# Interface mutations in a minibinder against a bacterial nicotinamidase

The site on this bacterial nicotinamidase posed a mixed chemical problem. Formed largely by loops, it placed proline and aromatic rings near backbone carbonyls, asparagines and acidic side chains, so a binder had to cover nonpolar surface while accommodating polar groups.

Target sequence: MEKSKLLLIIDPQIDFISGSLPVPHAAEAMSGLAEYVEKHGKNYAAIVATTDWPPYHHCSFAAEGGPWPLHCVQNSVGATIPDRLLAACNKAGAPFTVLRKGNSAHREEYSIMQNAPSATTLDGIIRSSGITDIHLCGLAGNICVLNTLKDMVATYGRNLFTLLPAYSPSLDDGSELRHYIEANGIRTL

Starting binder, 67 residues: QPISEEELVRKAERFQSRPARELAREFGLSPRTIERYKRLFRHPRRLSGPARAAAIWFFRRFGAALD

All structures and binding effects described here were computed, and none was tested experimentally. Each design was made from, and compared with, the best binder up to that point, termed the template.

## R36E and P50K

In helix 3 of the binder, R36 hydrogen-bonded to the backbone of target A62 and lay against G65. In helix 4, P50 touched target Y110. The R36E/P50K variant was predicted to be a much weaker binder than the template. It could not be placed reliably on the target. Glutamate cannot donate arginine's hydrogen bond, and lysine brought charge to a nonpolar contact, so either mutation could have been responsible.

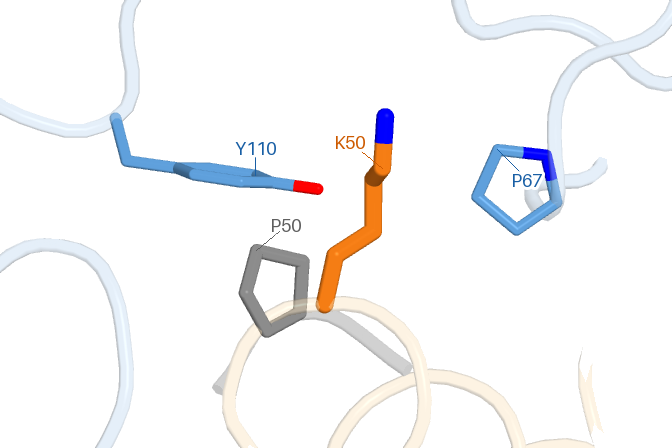
P50K near target P67 and Y110, with the variant laid onto the earlier pose (old side chain gray, new side chain orange, target residues blue). Here and below, any dashes link polar atoms that lie close in one sampled model; the text counts only contacts that most of the models share.

## P50Y and W57M

Binder P50 rested on target Y110, while W57, further along helix 4, packed against target L21, W68 and P69. Together, P50Y and W57M severely impaired predicted binding, and no dependable pose emerged. Methionine may have been a poor substitute for the broad indole ring, or tyrosine too bulky at position 50.

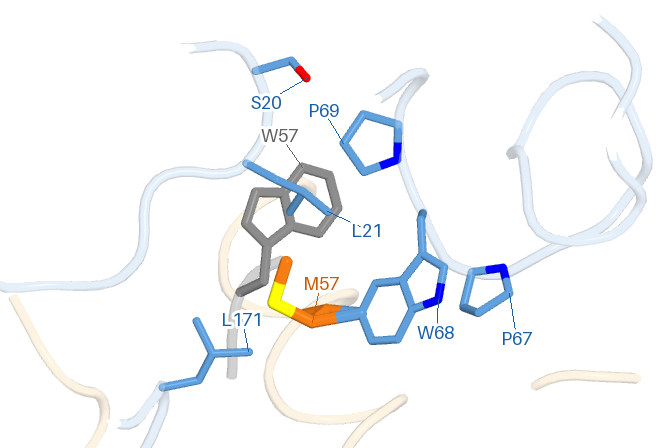
W57M among target L21, P67, W68 and P69.

## R36Y and L40P

Binder R36 engaged target A62 and G65, and L40, one helical turn away, touched target P67. Carrying R36Y and L40P, the binder formed a weaker modeled interaction than the template did. Its placement was uncertain. Tyrosine lacks arginine's flexible reach and proline tends to disrupt helices, but their effects were not separated.

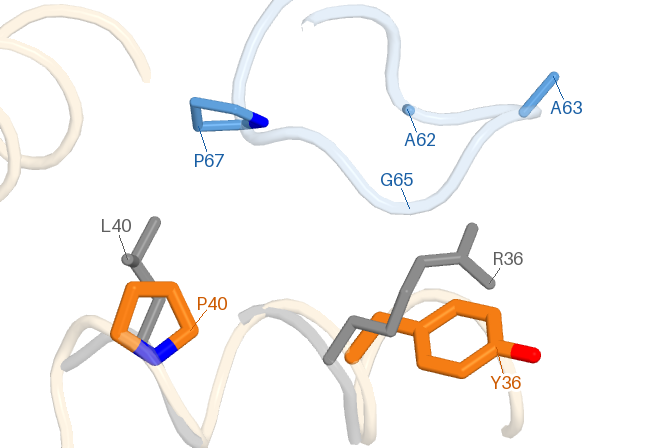
R36Y and L40P near target A62, G65 and P67, with the variant laid onto the earlier pose.

## R36L

This design changed only binder R36, the hydrogen-bond donor to the backbone of target A62. R36L likely made the binder looser than the template, and the model settled on no clear pose. Because leucine's side chain cannot donate a hydrogen bond, the result suggested a need for a long donor here, consistent with the glutamate and tyrosine variants.

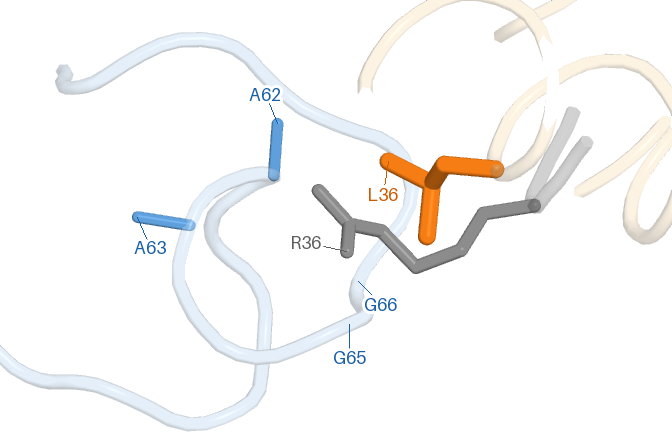
R36L beside target A62, A63, G65 and G66.

## A53S

Binder A53, in helix 4, packed against target W68 and I143. The A53S variant was predicted to be a much stronger binder and became the template. S53 hydrogen-bonded to target N142 and touched I143 and L171. Binder R36 also gained a hydrogen bond to the target A63 backbone and Y37 reached target A62, while binder R52 lost its salt bridge to target E176 and I56 left target L171. The hydroxyl probably supplied a polar partner for N142 with little added bulk.

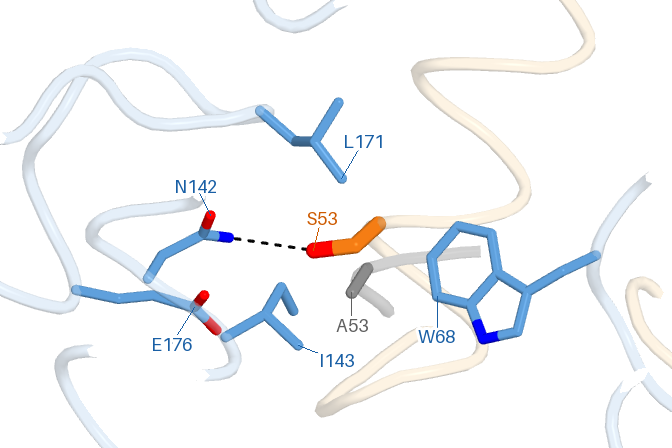
A53S among target W68, N142, I143 and L171.

## Y37Q and L40I

In binder helix 3, Y37 packed against target A62 and P67 and hydrogen-bonded to the P67 backbone; L40 also touched P67. Introducing Y37Q and L40I greatly impaired predicted binding. I40 kept its contact, but Q37 only grazed target G66 and P67, and binder R36 lost its bond to target A63. Removal of the tyrosine ring and hydroxyl seemed the likelier cause, although neither mutation was examined alone.

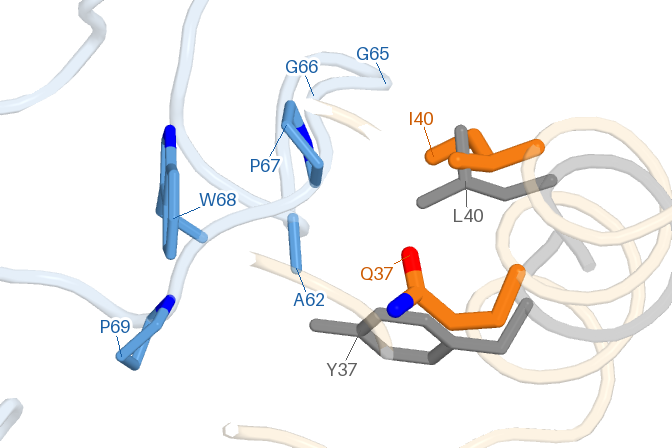
Y37Q and L40I near target A62, G66 and P67.

## P50V and F62Y

Binder P50 touched target Y110, whereas binder F62, also in helix 4, had no consistent target contact. With P50V and F62Y, the modeled interaction was stronger than the template's, and both mutations were carried forward. V50 packed against target P67 and W68 as well as Y110, while Y62 stayed off the interface. A compact branched side chain plausibly suited these rings, though a contribution from F62Y could not be excluded.

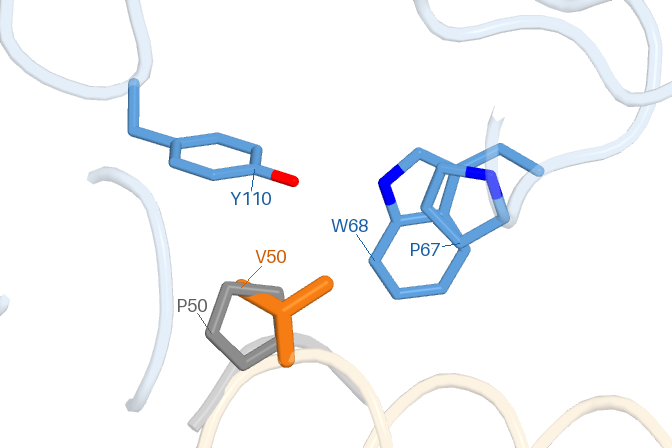
P50V beside target P67, W68 and Y110.

## A54L

Binder A54, in helix 4, lay against target W68. A54L likely made the binder far looser than the template. L54 touched target P67 and W68, and new contacts included a salt bridge from binder R52 to target D172. However, binder R36 traded its bond to target A63 for one to G66, Y37 left target A62, and V50 left target P67. Leucine may have wedged the surfaces out of their close fit.

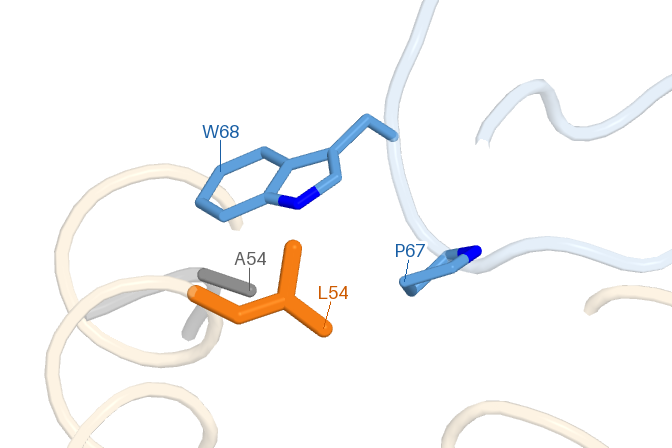
A54L against target P67 and W68.

## S53A

This reversion altered binder S53, which hydrogen-bonded to target N142 and touched L171. Against the template, the S53A variant was probably the weaker binder. A53 returned to target W68 and I143, and binder R52 formed a salt bridge with target D172, but binder Y37 and V50 lost contact with target A62 and W68, respectively. The result supported a role for the serine hydrogen bond.

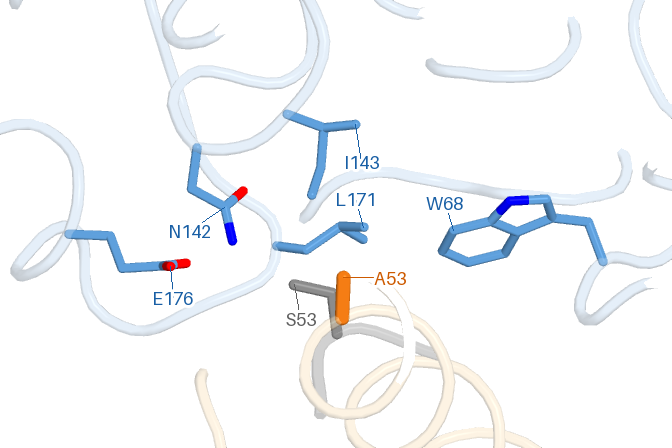
S53A near target W68, N142, I143 and L171.

## S53F

Phenylalanine replaced the same binder serine, beside target N142 and L171. S53F sharply impaired predicted binding and left the binder without a well-defined pose. The ring could not hydrogen-bond like serine and was probably too large for the space, which would explain a heavier penalty than alanine incurred.

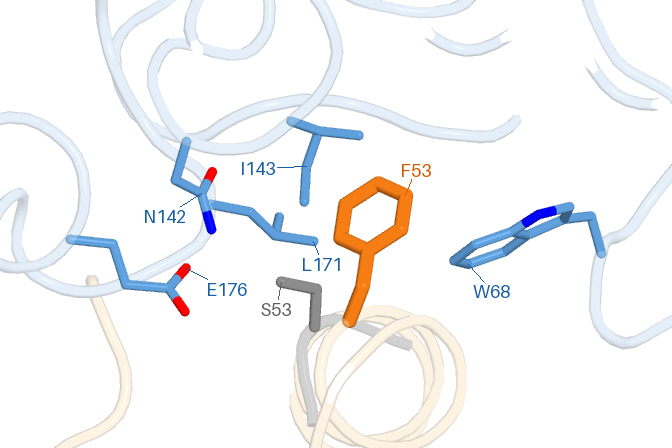
S53F near target W68, N142, I143 and L171.

## V50L and R52F

Binder V50 packed against target P67, W68 and Y110, while R52, in the same helix, only brushed target D172. The binder carrying V50L and R52F formed a much weaker modeled interaction than the template. Both new residues kept their predecessors' contacts, so the contacts did not explain the loss. Extra bulk at position 50, or removal of positive charge near an acidic surface, remained possible causes.

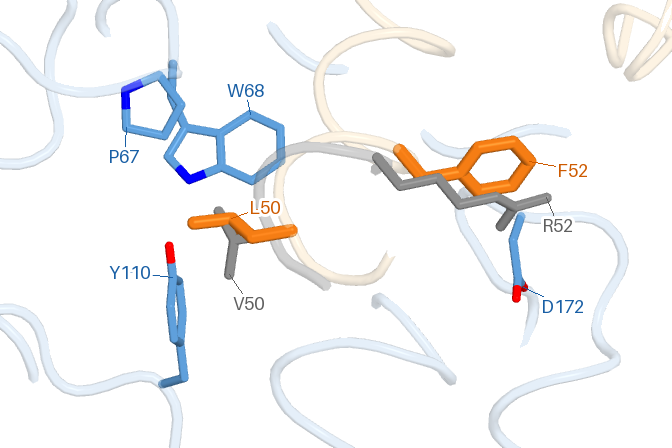
V50L and R52F with target P67, W68, Y110 and D172.

## S53A and R60F

Binder S53 hydrogen-bonded to target N142, and R60, in helix 4, rested on target P24. S53A with R60F likely gave a far looser binder than the template. A53 touched target W68 and I143, F60 found no lasting partner, and binder V50 left target W68. Salt bridges from binder R52 to target D172 and E176 did not compensate. The penalty exceeded that of S53A alone, suggesting that arginine's reach or charge mattered at position 60.

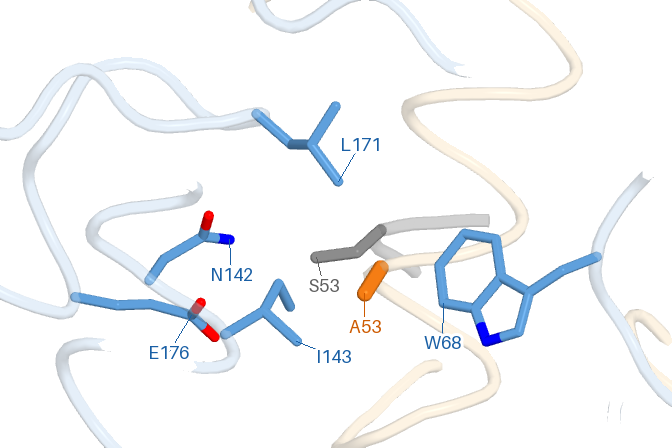
S53A, from the S53A/R60F design, near target W68, N142 and I143.

## R52Q and A54V

Binder R52 made marginal contact with target D172, and A54 packed against target W68. The R52Q/A54V variant was probably a weaker binder than the template. Q52 remained marginal, V54 touched target P67 and W68, and binder W57 gained a hydrogen bond to the target S20 backbone. As with A54L, binder R36, Y37 and V50 lost their contacts with target A63, A62 and P67, respectively. This recurrence pointed to crowding at position 54, without clearing R52Q.

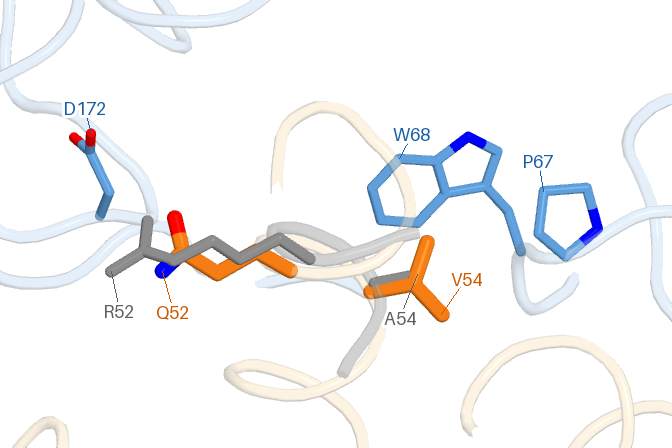
A54V and R52Q with target P67, W68 and D172.

## Y37W and S53A

Binder Y37 contacted target A62 and P67, and S53 hydrogen-bonded to target N142. Combining Y37W with S53A strongly impaired predicted binding, and no trustworthy pose was obtained. S53A alone had cost less, so tryptophan, which is larger than tyrosine and lacks its hydroxyl, probably added to the loss.

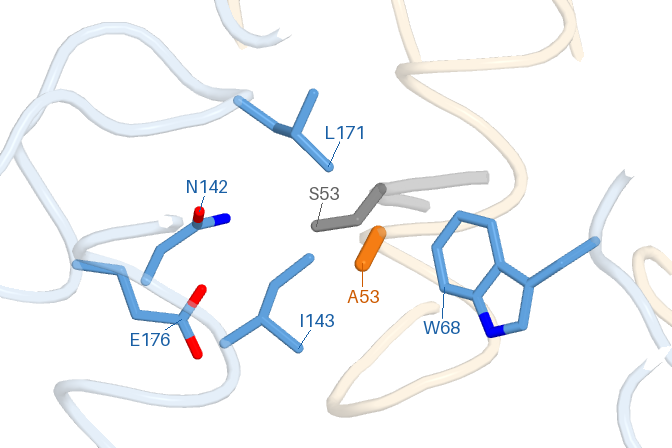
S53A, from the Y37W/S53A design, near target W68, N142 and I143.

## G49R and A55M

Neither G49 nor A55, both in binder helix 4, touched the target consistently. Carrying G49R and A55M, the binder formed a stronger modeled interaction and became the template. R49 hydrogen-bonded to target N147 and the N142 backbone and packed against L146 and E176, despite the nearby positive charge of target K150. M55 remained uninvolved, while binder S53 gained contact with target I143 and V50 lost P67. Arginine's reach into this polar patch was the likelier source of the gain, but it was not isolated from A55M.

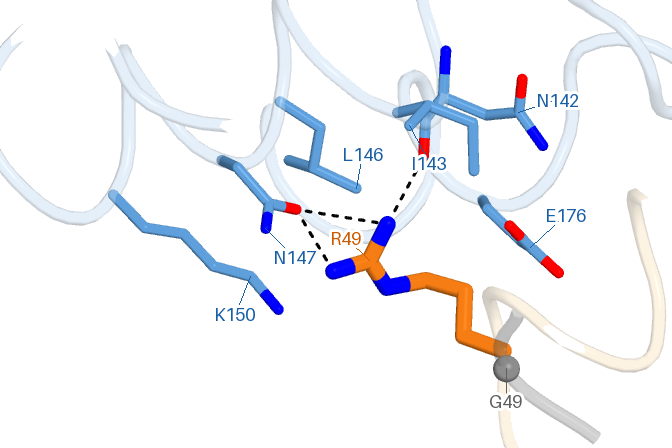
G49R among target N142, L146, N147, K150 and E176.

## A54Y and I56L

Binder A54 now touched target P67 and W68, and I56, in the same helix, lay against target D172. A54Y and I56L likely made the binder much looser than the template, with no convincing pose. Tyrosine probably overfilled position 54, in keeping with the leucine and valine variants, while the effect of I56L remained unresolved.

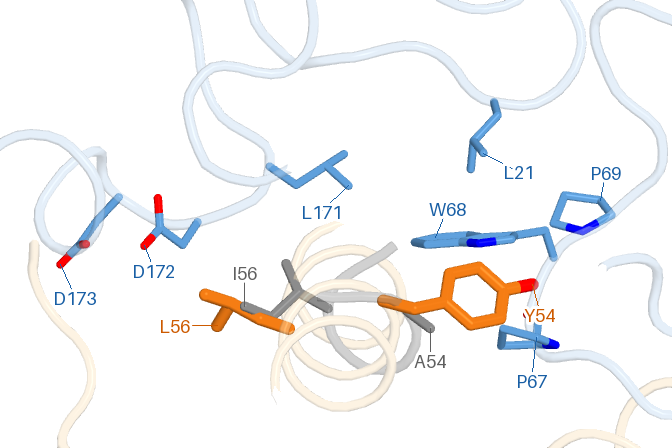
A54Y and I56L near target P67, W68, L171 and D172.

## Y37I

Binder Y37 packed against target A62 and P67 and hydrogen-bonded to the P67 backbone. Relative to the template, the Y37I variant was probably the weaker binder. I37 made no persistent target contact. Together with the glutamine and tryptophan variants, this suggested that the loop suited tyrosine's particular combination of ring and hydroxyl.

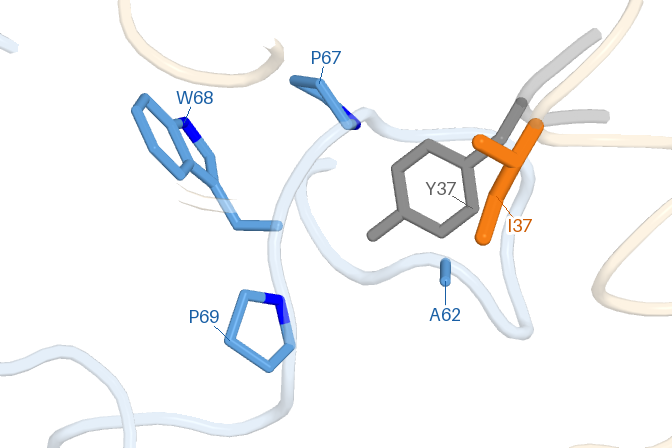
Y37I near target A62, P67, W68 and P69.

## Final design and requirements of the site

The best design carried G49R, P50V, A53S, A55M and F62Y. It was predicted to bind far more strongly than the starting binder, with a confidently modeled interface.

Final sequence: QPISEEELVRKAERFQSRPARELAREFGLSPRTIERYKRLFRHPRRLSRVARSAMIWFFRRYGAALD

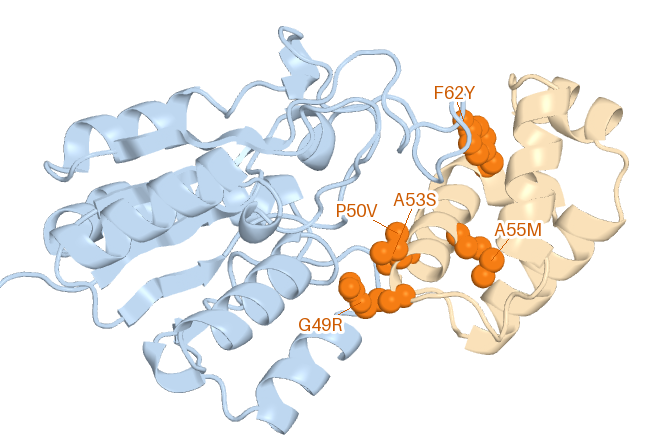
The final complex, with the target pale blue, the binder pale orange and side chains differing from the start as orange spheres.

In binder helix 3, the predictions favored a long hydrogen-bond donor, R36, for the backbone of target A62 and A63, and Y37 for both packing and hydrogen bonding at target P67. In helix 4, they favored a small hydroxyl-bearing residue at position 53 for target N142, and alanine at position 54 against target P67 and W68.

Less direct evidence, from paired mutations, supported binder R49 near target N142 and N147, a compact nonpolar V50 against target W68 and Y110, W57 over target L21 and P69, and R60 at target P24. The predictions argued against bulk at binder positions 53 and 54 and against replacing R36 or Y37. Added salt bridges from binder R52 did not rescue designs that lost these close fits.